A binder at this site on an SRPBCC family protein faced a mixed chemical problem. The strands and adjoining loops were rich in glutamate, but arginines and histidines lay among the acids, along with small residues such as alanine, serine and threonine. Charge and shape therefore had to be matched over short distances. All structures and outcomes described here came from computational prediction rather than measurement, and real binding may differ.

Target sequence: MPGRLRHFELRLETPLPAPIAWARILDLRAHDRLIPFTHIIEGLASADELRPGHRFVACTLLTRVGFRGRLLGFNDVMTFEEIEPPEEAHAGHARIVKSGKLVRGSIEVTVSPGRGDGAGRNENRPTPGSTVRWSQDFGLARFPGIVGLAAFAVAGPAYWVTLKRLLRG

Starting binder, a nanobody (VHH): QVQLVESGGGLVQPGRSLRLSCAASGYDRPFIVMAWYRQAPGKQRELVASITVYGDEAYADSVKGRFTISRDNGKNTVYLQMNSLKPEDTAVYYCNVKRGNYWGQGTQVTVSS

A model of the two together, with the target as the first chain:
Amino acid sequence: MPGRLRHFELRLETPLPAPIAWARILDLRAHDRLIPFTHIIEGLASADELRPGHRFVACTLLTRVGFRGRLLGFNDVMTFEEIEPPEEAHAGHARIVKSGKLVRGSIEVTVSPGRGDGAGRNENRPTPGSTVRWSQDFGLARFPGIVGLAAFAVAGPAYWVTLKRLLRG
Amino acid sequence: QVQLVESGGGLVQPGRSLRLSCAASGYDRPFIVMAWYRQAPGKQRELVASITVYGDEAYADSVKGRFTISRDNGKNTVYLQMNSLKPEDTAVYYCNVKRGNYWGQGTQVTVSS
């Protein structure tokens, strides 16, 4: 079976209010600027322009090794299947599905407003402005085994760094 | 097709508690966000609380400290524990997934002396 899907989940807390955090982490133009070796070659948009069916393509160049001007790299073809921005008492949610020939999987994003305690919760504990969760199934279809595992091991930390940078600035 | 069935409503005295349940079916994966709304007679439907599949809870200011939302991902079921009920909590309570796209039939909660 080519390319097993592997799962990682990132949880980030931010002092930003949920609508601001949402706008930053789903700003595809900021993703294009902040990710090394990866550019959004199709479907650039800010978060407020995103709708169900919005397609975007990220191209990652792995090396400068080329043959006749062709660099080693791959395309990650993605479509927003669901997108619902956050509100005061309702978490935002986006589902992105990957449909490229090489990169498979899906992404689930939630941005939850900072909560007040429900019954019985400690009111003295500081709450973050919002909680961002980035849950991803990831795999490479053509290169199972060692290559897929190596790509997975890099993907989680790369997304962590990118999301933290998006939320700071 | 998605189906939502609410239960647990009733008539109670102020200060008492009720627990609402909503069983969801007809979806090929857990709903990522499940929510409770309510609608009092003559008023617009308002958001009460939501919970993500990860357990992240959010509440409207009017119910904070009194209501607790929870879920059982294995049963695709969401609950609303309503403590210290007040007459202004009287409403039809609706379960929702996908914000406005799928609604249950609602369950009546009446808080009255």

Residues were numbered sequentially along each chain, not by an antibody scheme. In the starting model, the binder's CDR1 touched target His90, His93 and Glu108, its CDR2 reached from Ala89 to the strands bearing Thr110 and Arg133, and its CDR3 met Glu82, Glu84 and Glu87. Each design introduced one replacement into the incumbent, the best binder up to that point.

## Design 1: V33I

Binder Val33, in CDR1, packed against target His90. With V33I, binding to the target rose in the model, and this design became the incumbent. Ile33 kept the His90 contact and also reached target Ala91, while binder Lys64 lost contact with target Gly116. The extra carbon probably filled space against the loop while preserving valine's branched shape.

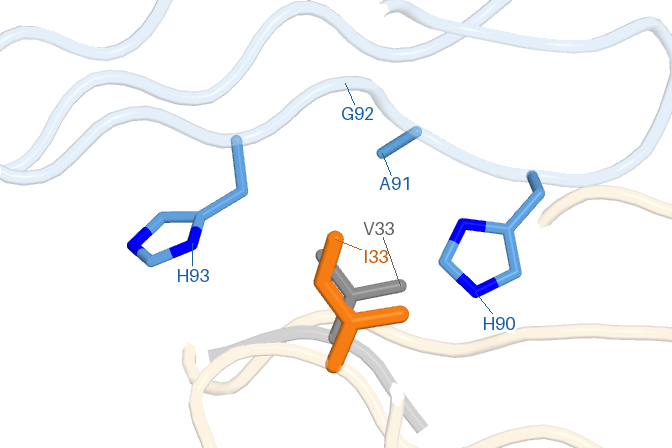
V33I beside target His90, Ala91, Gly92 and His93, with the old side chain gray, the new one orange and target residues blue, as in all close-ups. In every panel, a dashed line is a polar contact in that particular model; the description keeps to bonds found in a majority of the models.

## Design 2: R99K

In the incumbent's model, binder Arg99 of CDR3 formed a salt bridge with target Glu82 and lay near the like-charged Arg95. The complex bearing R99K was predicted to be about as tight as the incumbent's, and the replacement was not kept. Lys99 packed against target Glu84 with no salt bridge. A positive charge near this acidic patch may have mattered more than any particular pairing.

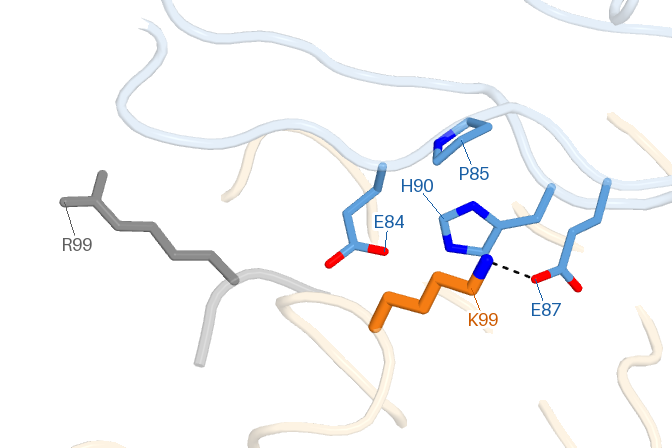
R99K with target Glu84, Pro85, Glu87 and His90, the old binder superimposed on the new pose.

## Design 3: I33P

Binder Ile33 rested against target His90 and Ala91. When I33P was introduced, predicted binding declined sharply, and Ile33 was retained. The model found no reliable docking arrangement. Proline is smaller, lacks a backbone NH and restricts the chain, so it may have both removed packing and distorted the end of CDR1.

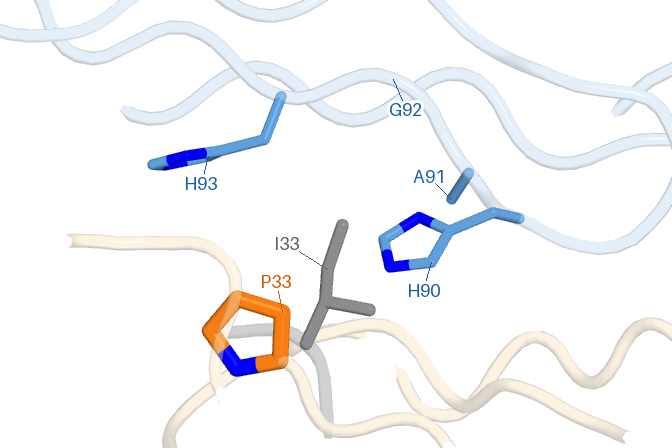
I33P near target His90, Ala91, Gly92 and His93, the variant superimposed on the earlier design's pose.

## Design 4: I32Y

Binder Ile32, also in CDR1, packed against target His93 and Glu108. I32Y was a large predicted regression from the incumbent and was discarded. The binder could not be placed with confidence, so no new contacts could be assigned. The aromatic ring may have been hard to accommodate in this particular binder.

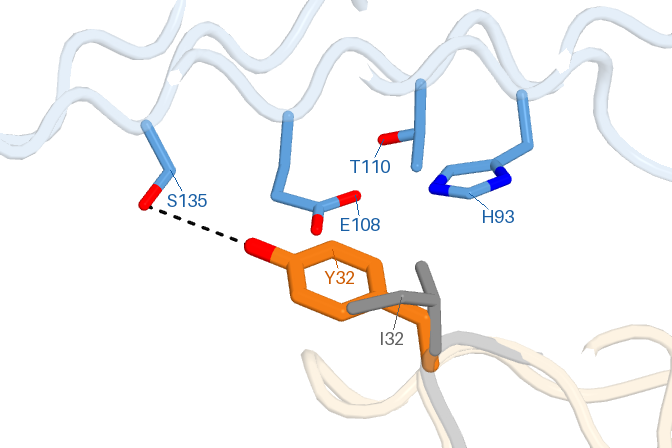
I32Y with target His93, Glu108, Thr110 and Ser135.

## Design 5: R99L

R99L replaced the binder arginine that paired with target Glu82 and lay near Arg95. Binding dropped, according to the model, and Arg99 stayed. Leu99 packed against target Glu84 and His90 but offered no charge. Since lysine had been tolerated, the likeliest explanation was the loss of a cation among the glutamates.

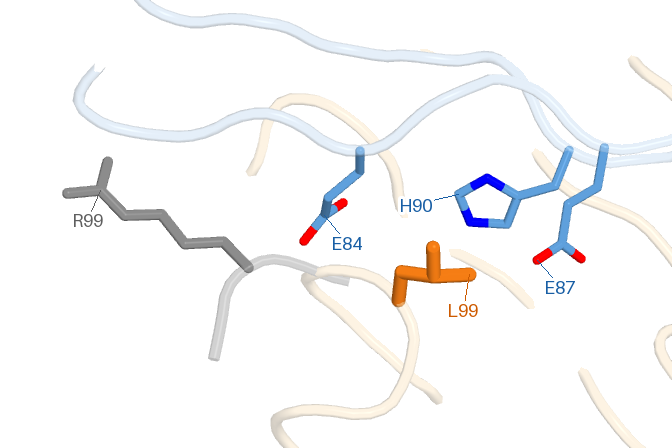
R99L with target Glu84, Glu87 and His90, the old binder superimposed on the new pose.

## Design 6: S50N

Binder Ser50, in CDR2, hydrogen-bonded to the backbone of target Ala89 and packed against His90. The complex bearing S50N was predicted to be tighter, making V33I/S50N the incumbent.

Asn50 kept those contacts and also bonded to the Ala91 backbone, as Ser50 had in the starting model. Its longer amide, both donor and acceptor, probably spanned the loop backbone more readily. The surrounding contacts shifted too: binder Ile33 exchanged target His90 for Gly92, binder Ile32 left target Glu108, and binder Ala58 left target Ala89.

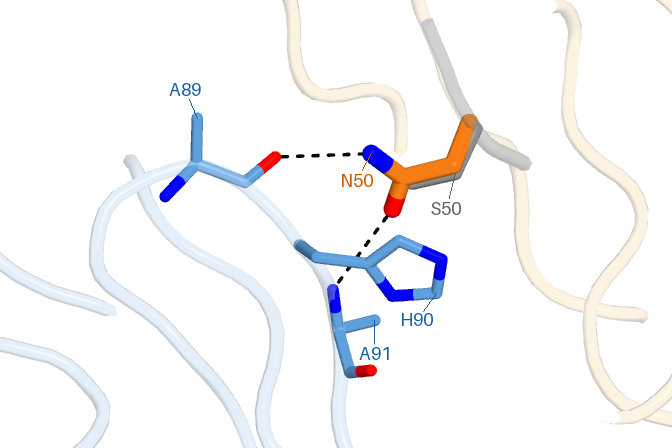
S50N with target Ala89, His90 and Ala91.

## Design 7: D56Y

Binder Asp56, in CDR2, touched target Ser112 and formed a salt bridge with Arg133. On introduction of D56Y, modelled binding declined steeply, and the incumbent stood. No dependable complex emerged. Loss of the carboxylate facing Arg133 was a plausible cause, perhaps compounded by tyrosine's bulk.

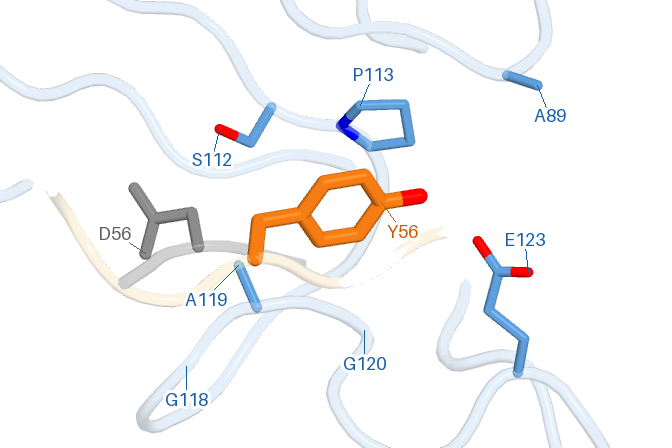
D56Y with target Ala89, Ser112, Pro113, Gly118, Ala119, Gly120 and Glu123.

## Design 8: I32L

Binder Ile32 now packed against target His93 alone. I32L represented a severe predicted regression and was not carried forward. The binder's placement became uncertain. Leucine matches isoleucine in size and hydrophobicity but branches farther from the backbone, so shape may have mattered, although the contacts did not explain so large an effect.

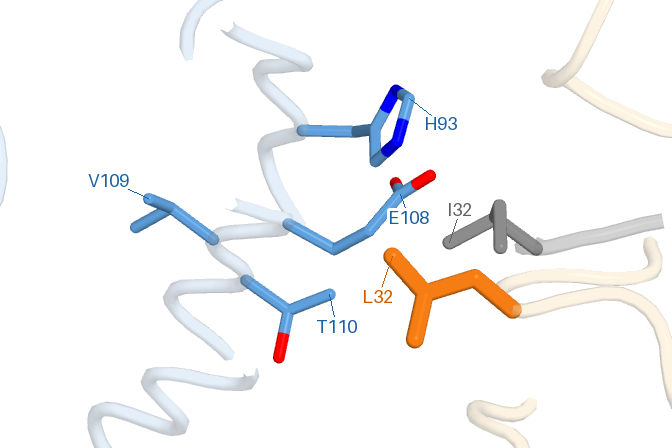
I32L with target His93, Glu108, Val109 and Thr110.

## Design 9: Y54I

Binder Tyr54, in CDR2, lay across target Thr110, Arg133 and Ser135. With Y54I, binding fell far in the model, and tyrosine was retained. No convincing binding mode was found. A flat ring can cover a strand surface and lie against arginine, which the shorter isoleucine probably could not reproduce.

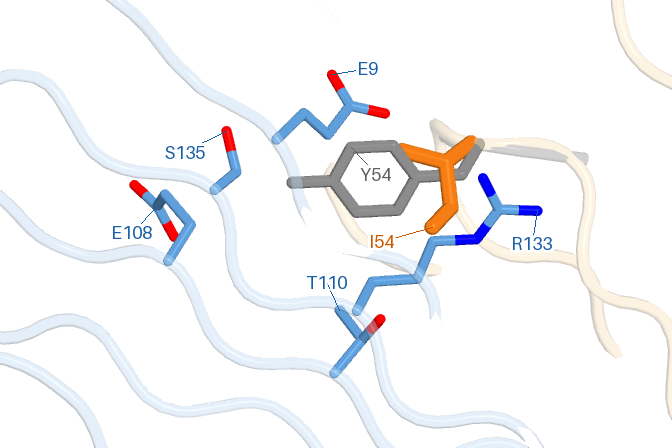
Y54I near target Glu9, Glu108, Thr110, Arg133 and Ser135, the variant superimposed on the earlier design's pose.

## Design 10: N50P

Binder Asn50 bonded to the backbone of target Ala89 and Ala91 and touched His90. The complex bearing N50P was predicted to be much looser than the incumbent's, and the replacement was dropped. Its geometry could not be settled. Unlike serine and asparagine, proline has no side-chain group for hydrogen bonding, and it may also have disturbed the binder's own strand.

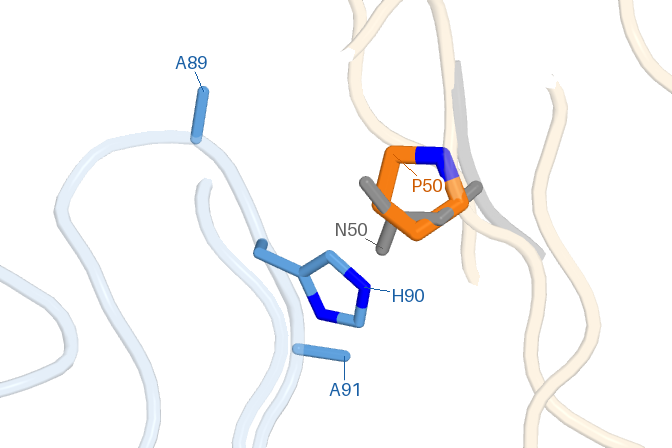
N50P near target Ala89, His90 and Ala91, the variant superimposed on the earlier design's pose.

## Design 11: D56P

D56P replaced the binder aspartate that touched target Ser112 and paired with Arg133. When it was introduced, predicted binding declined greatly, so Asp56 remained. The model gave no trustworthy arrangement. Tyrosine and proline differ widely in shape but both lack the negative charge, which pointed toward the salt bridge, though proline could also have bent CDR2.

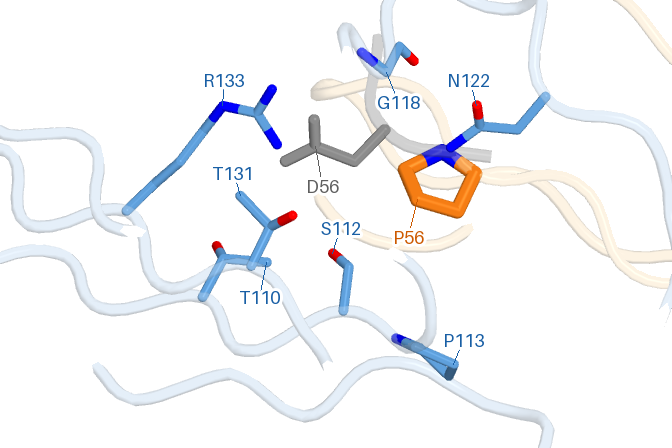
D56P with target Thr110, Ser112, Pro113, Gly118, Asn122, Thr131 and Arg133.

## Design 12: A58L

Binder Ala58, in CDR2, packed against target Pro113. A58L was a major predicted regression and was set aside. The variant did not dock reliably. Alanine's methyl group already reached the target, so leucine probably needed more room than the gap offered.

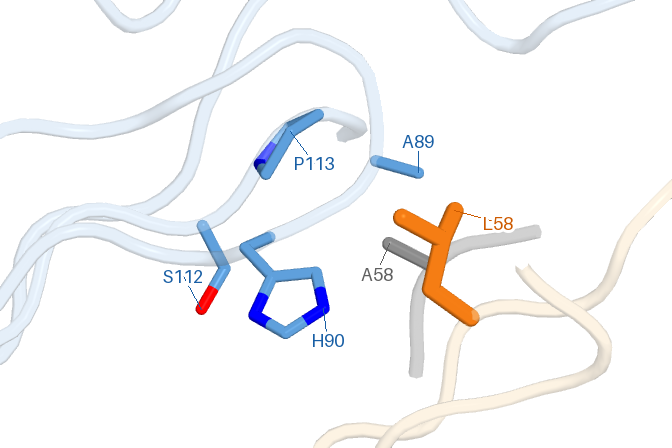
A58L with target Ala89, His90, Ser112 and Pro113.

## Design 13: I33V

Binder Ile33 now touched target Ala91 and Gly92, and I33V restored the starting residue. Binding dropped heavily, according to the model, and Ile33 was kept. No well-defined complex was obtained, even though valine had supported one at the start. The shifted packing around binder Asn50 may have depended on the longer side chain.

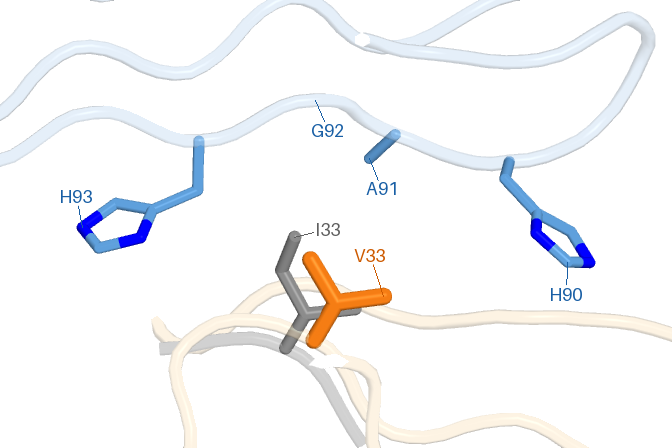
I33V with target His90, Ala91, Gly92 and His93.

## Design 14: I32Y

I32Y was tried again, now with Asn50 in the binder and Ile32 touching only target His93. The complex was predicted to be about as tight as the incumbent's, which stayed in place. Tyr32 packed against target His93 and Glu108, and binder Arg29 gained a salt bridge to Glu108, without net benefit. The shift accompanying S50N may have made room for the ring, or the contrast with design 4 may have reflected uncertainty in the prediction.

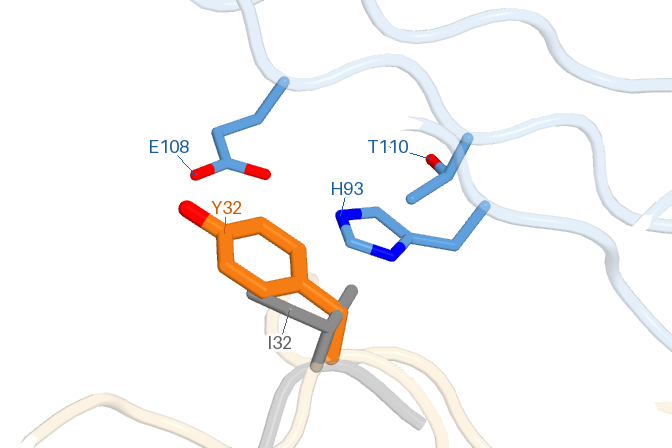
I32Y with target His93, Glu108 and Thr110.

## Design 15: N101K

Binder Asn101, in CDR3, had no persistent contact with the target. When N101K was introduced, predicted binding improved, and this design became the incumbent. Lys101 made no lasting contact either, so direct interactions did not explain the gain. Longer-range attraction to the acidic surface or an effect on CDR3 conformation was possible.

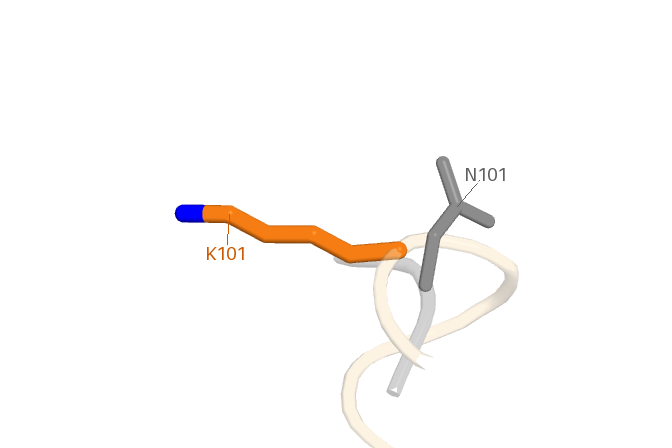
N101K, with no target residue close enough to be drawn.

## The resulting binder and what the site favored

The best design, V33I/S50N/N101K, was predicted to bind far better than the starting nanobody, and its interface was modelled with confidence.

Final sequence: QVQLVESGGGLVQPGRSLRLSCAASGYDRPFIIMAWYRQAPGKQRELVANITVYGDEAYADSVKGRFTISRDNGKNTVYLQMNSLKPEDTAVYYCNVKRGKYWGQGTQVTVSS

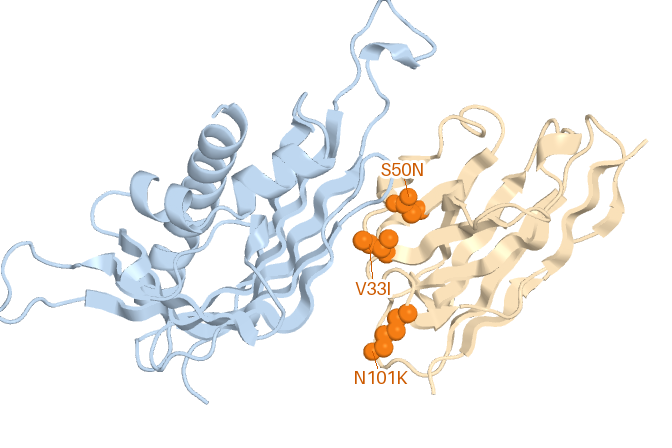
The whole final complex, with the target pale blue, the binder pale orange and side chains that differ from the start as orange spheres.

The predictions favored close packing and hydrogen bonding along the target segment from Ala89 to His93. Binder position 33 did best with isoleucine, and position 50 with an asparagine that bonded to the target backbone. Position 32 suited isoleucine against His93, with tyrosine tolerated only alongside Asn50. Toward the neighboring strands, the model preferred aromatic Tyr54 over target Thr110 and Arg133, acidic Asp56 opposite Arg133, and small Ala58 against Pro113.

Facing the glutamates, the predictions favored positive charge. Binder position 99 accepted arginine or lysine, and in the final model Arg99 paired with target Glu87 and bonded to the nearby backbone. Binder Arg29 and Lys98 paired with target Glu82, though neither was varied, and Lys101 was favored without touching the target.

The predictions argued against proline at binder positions 33, 50 and 56, loss of charge at 56 or 99, a larger side chain at 58, and isoleucine in place of the ring at 54. Even the conservative I32L and I33V were strongly disfavored in the model, so similar chemistry was no assurance of a similar fit.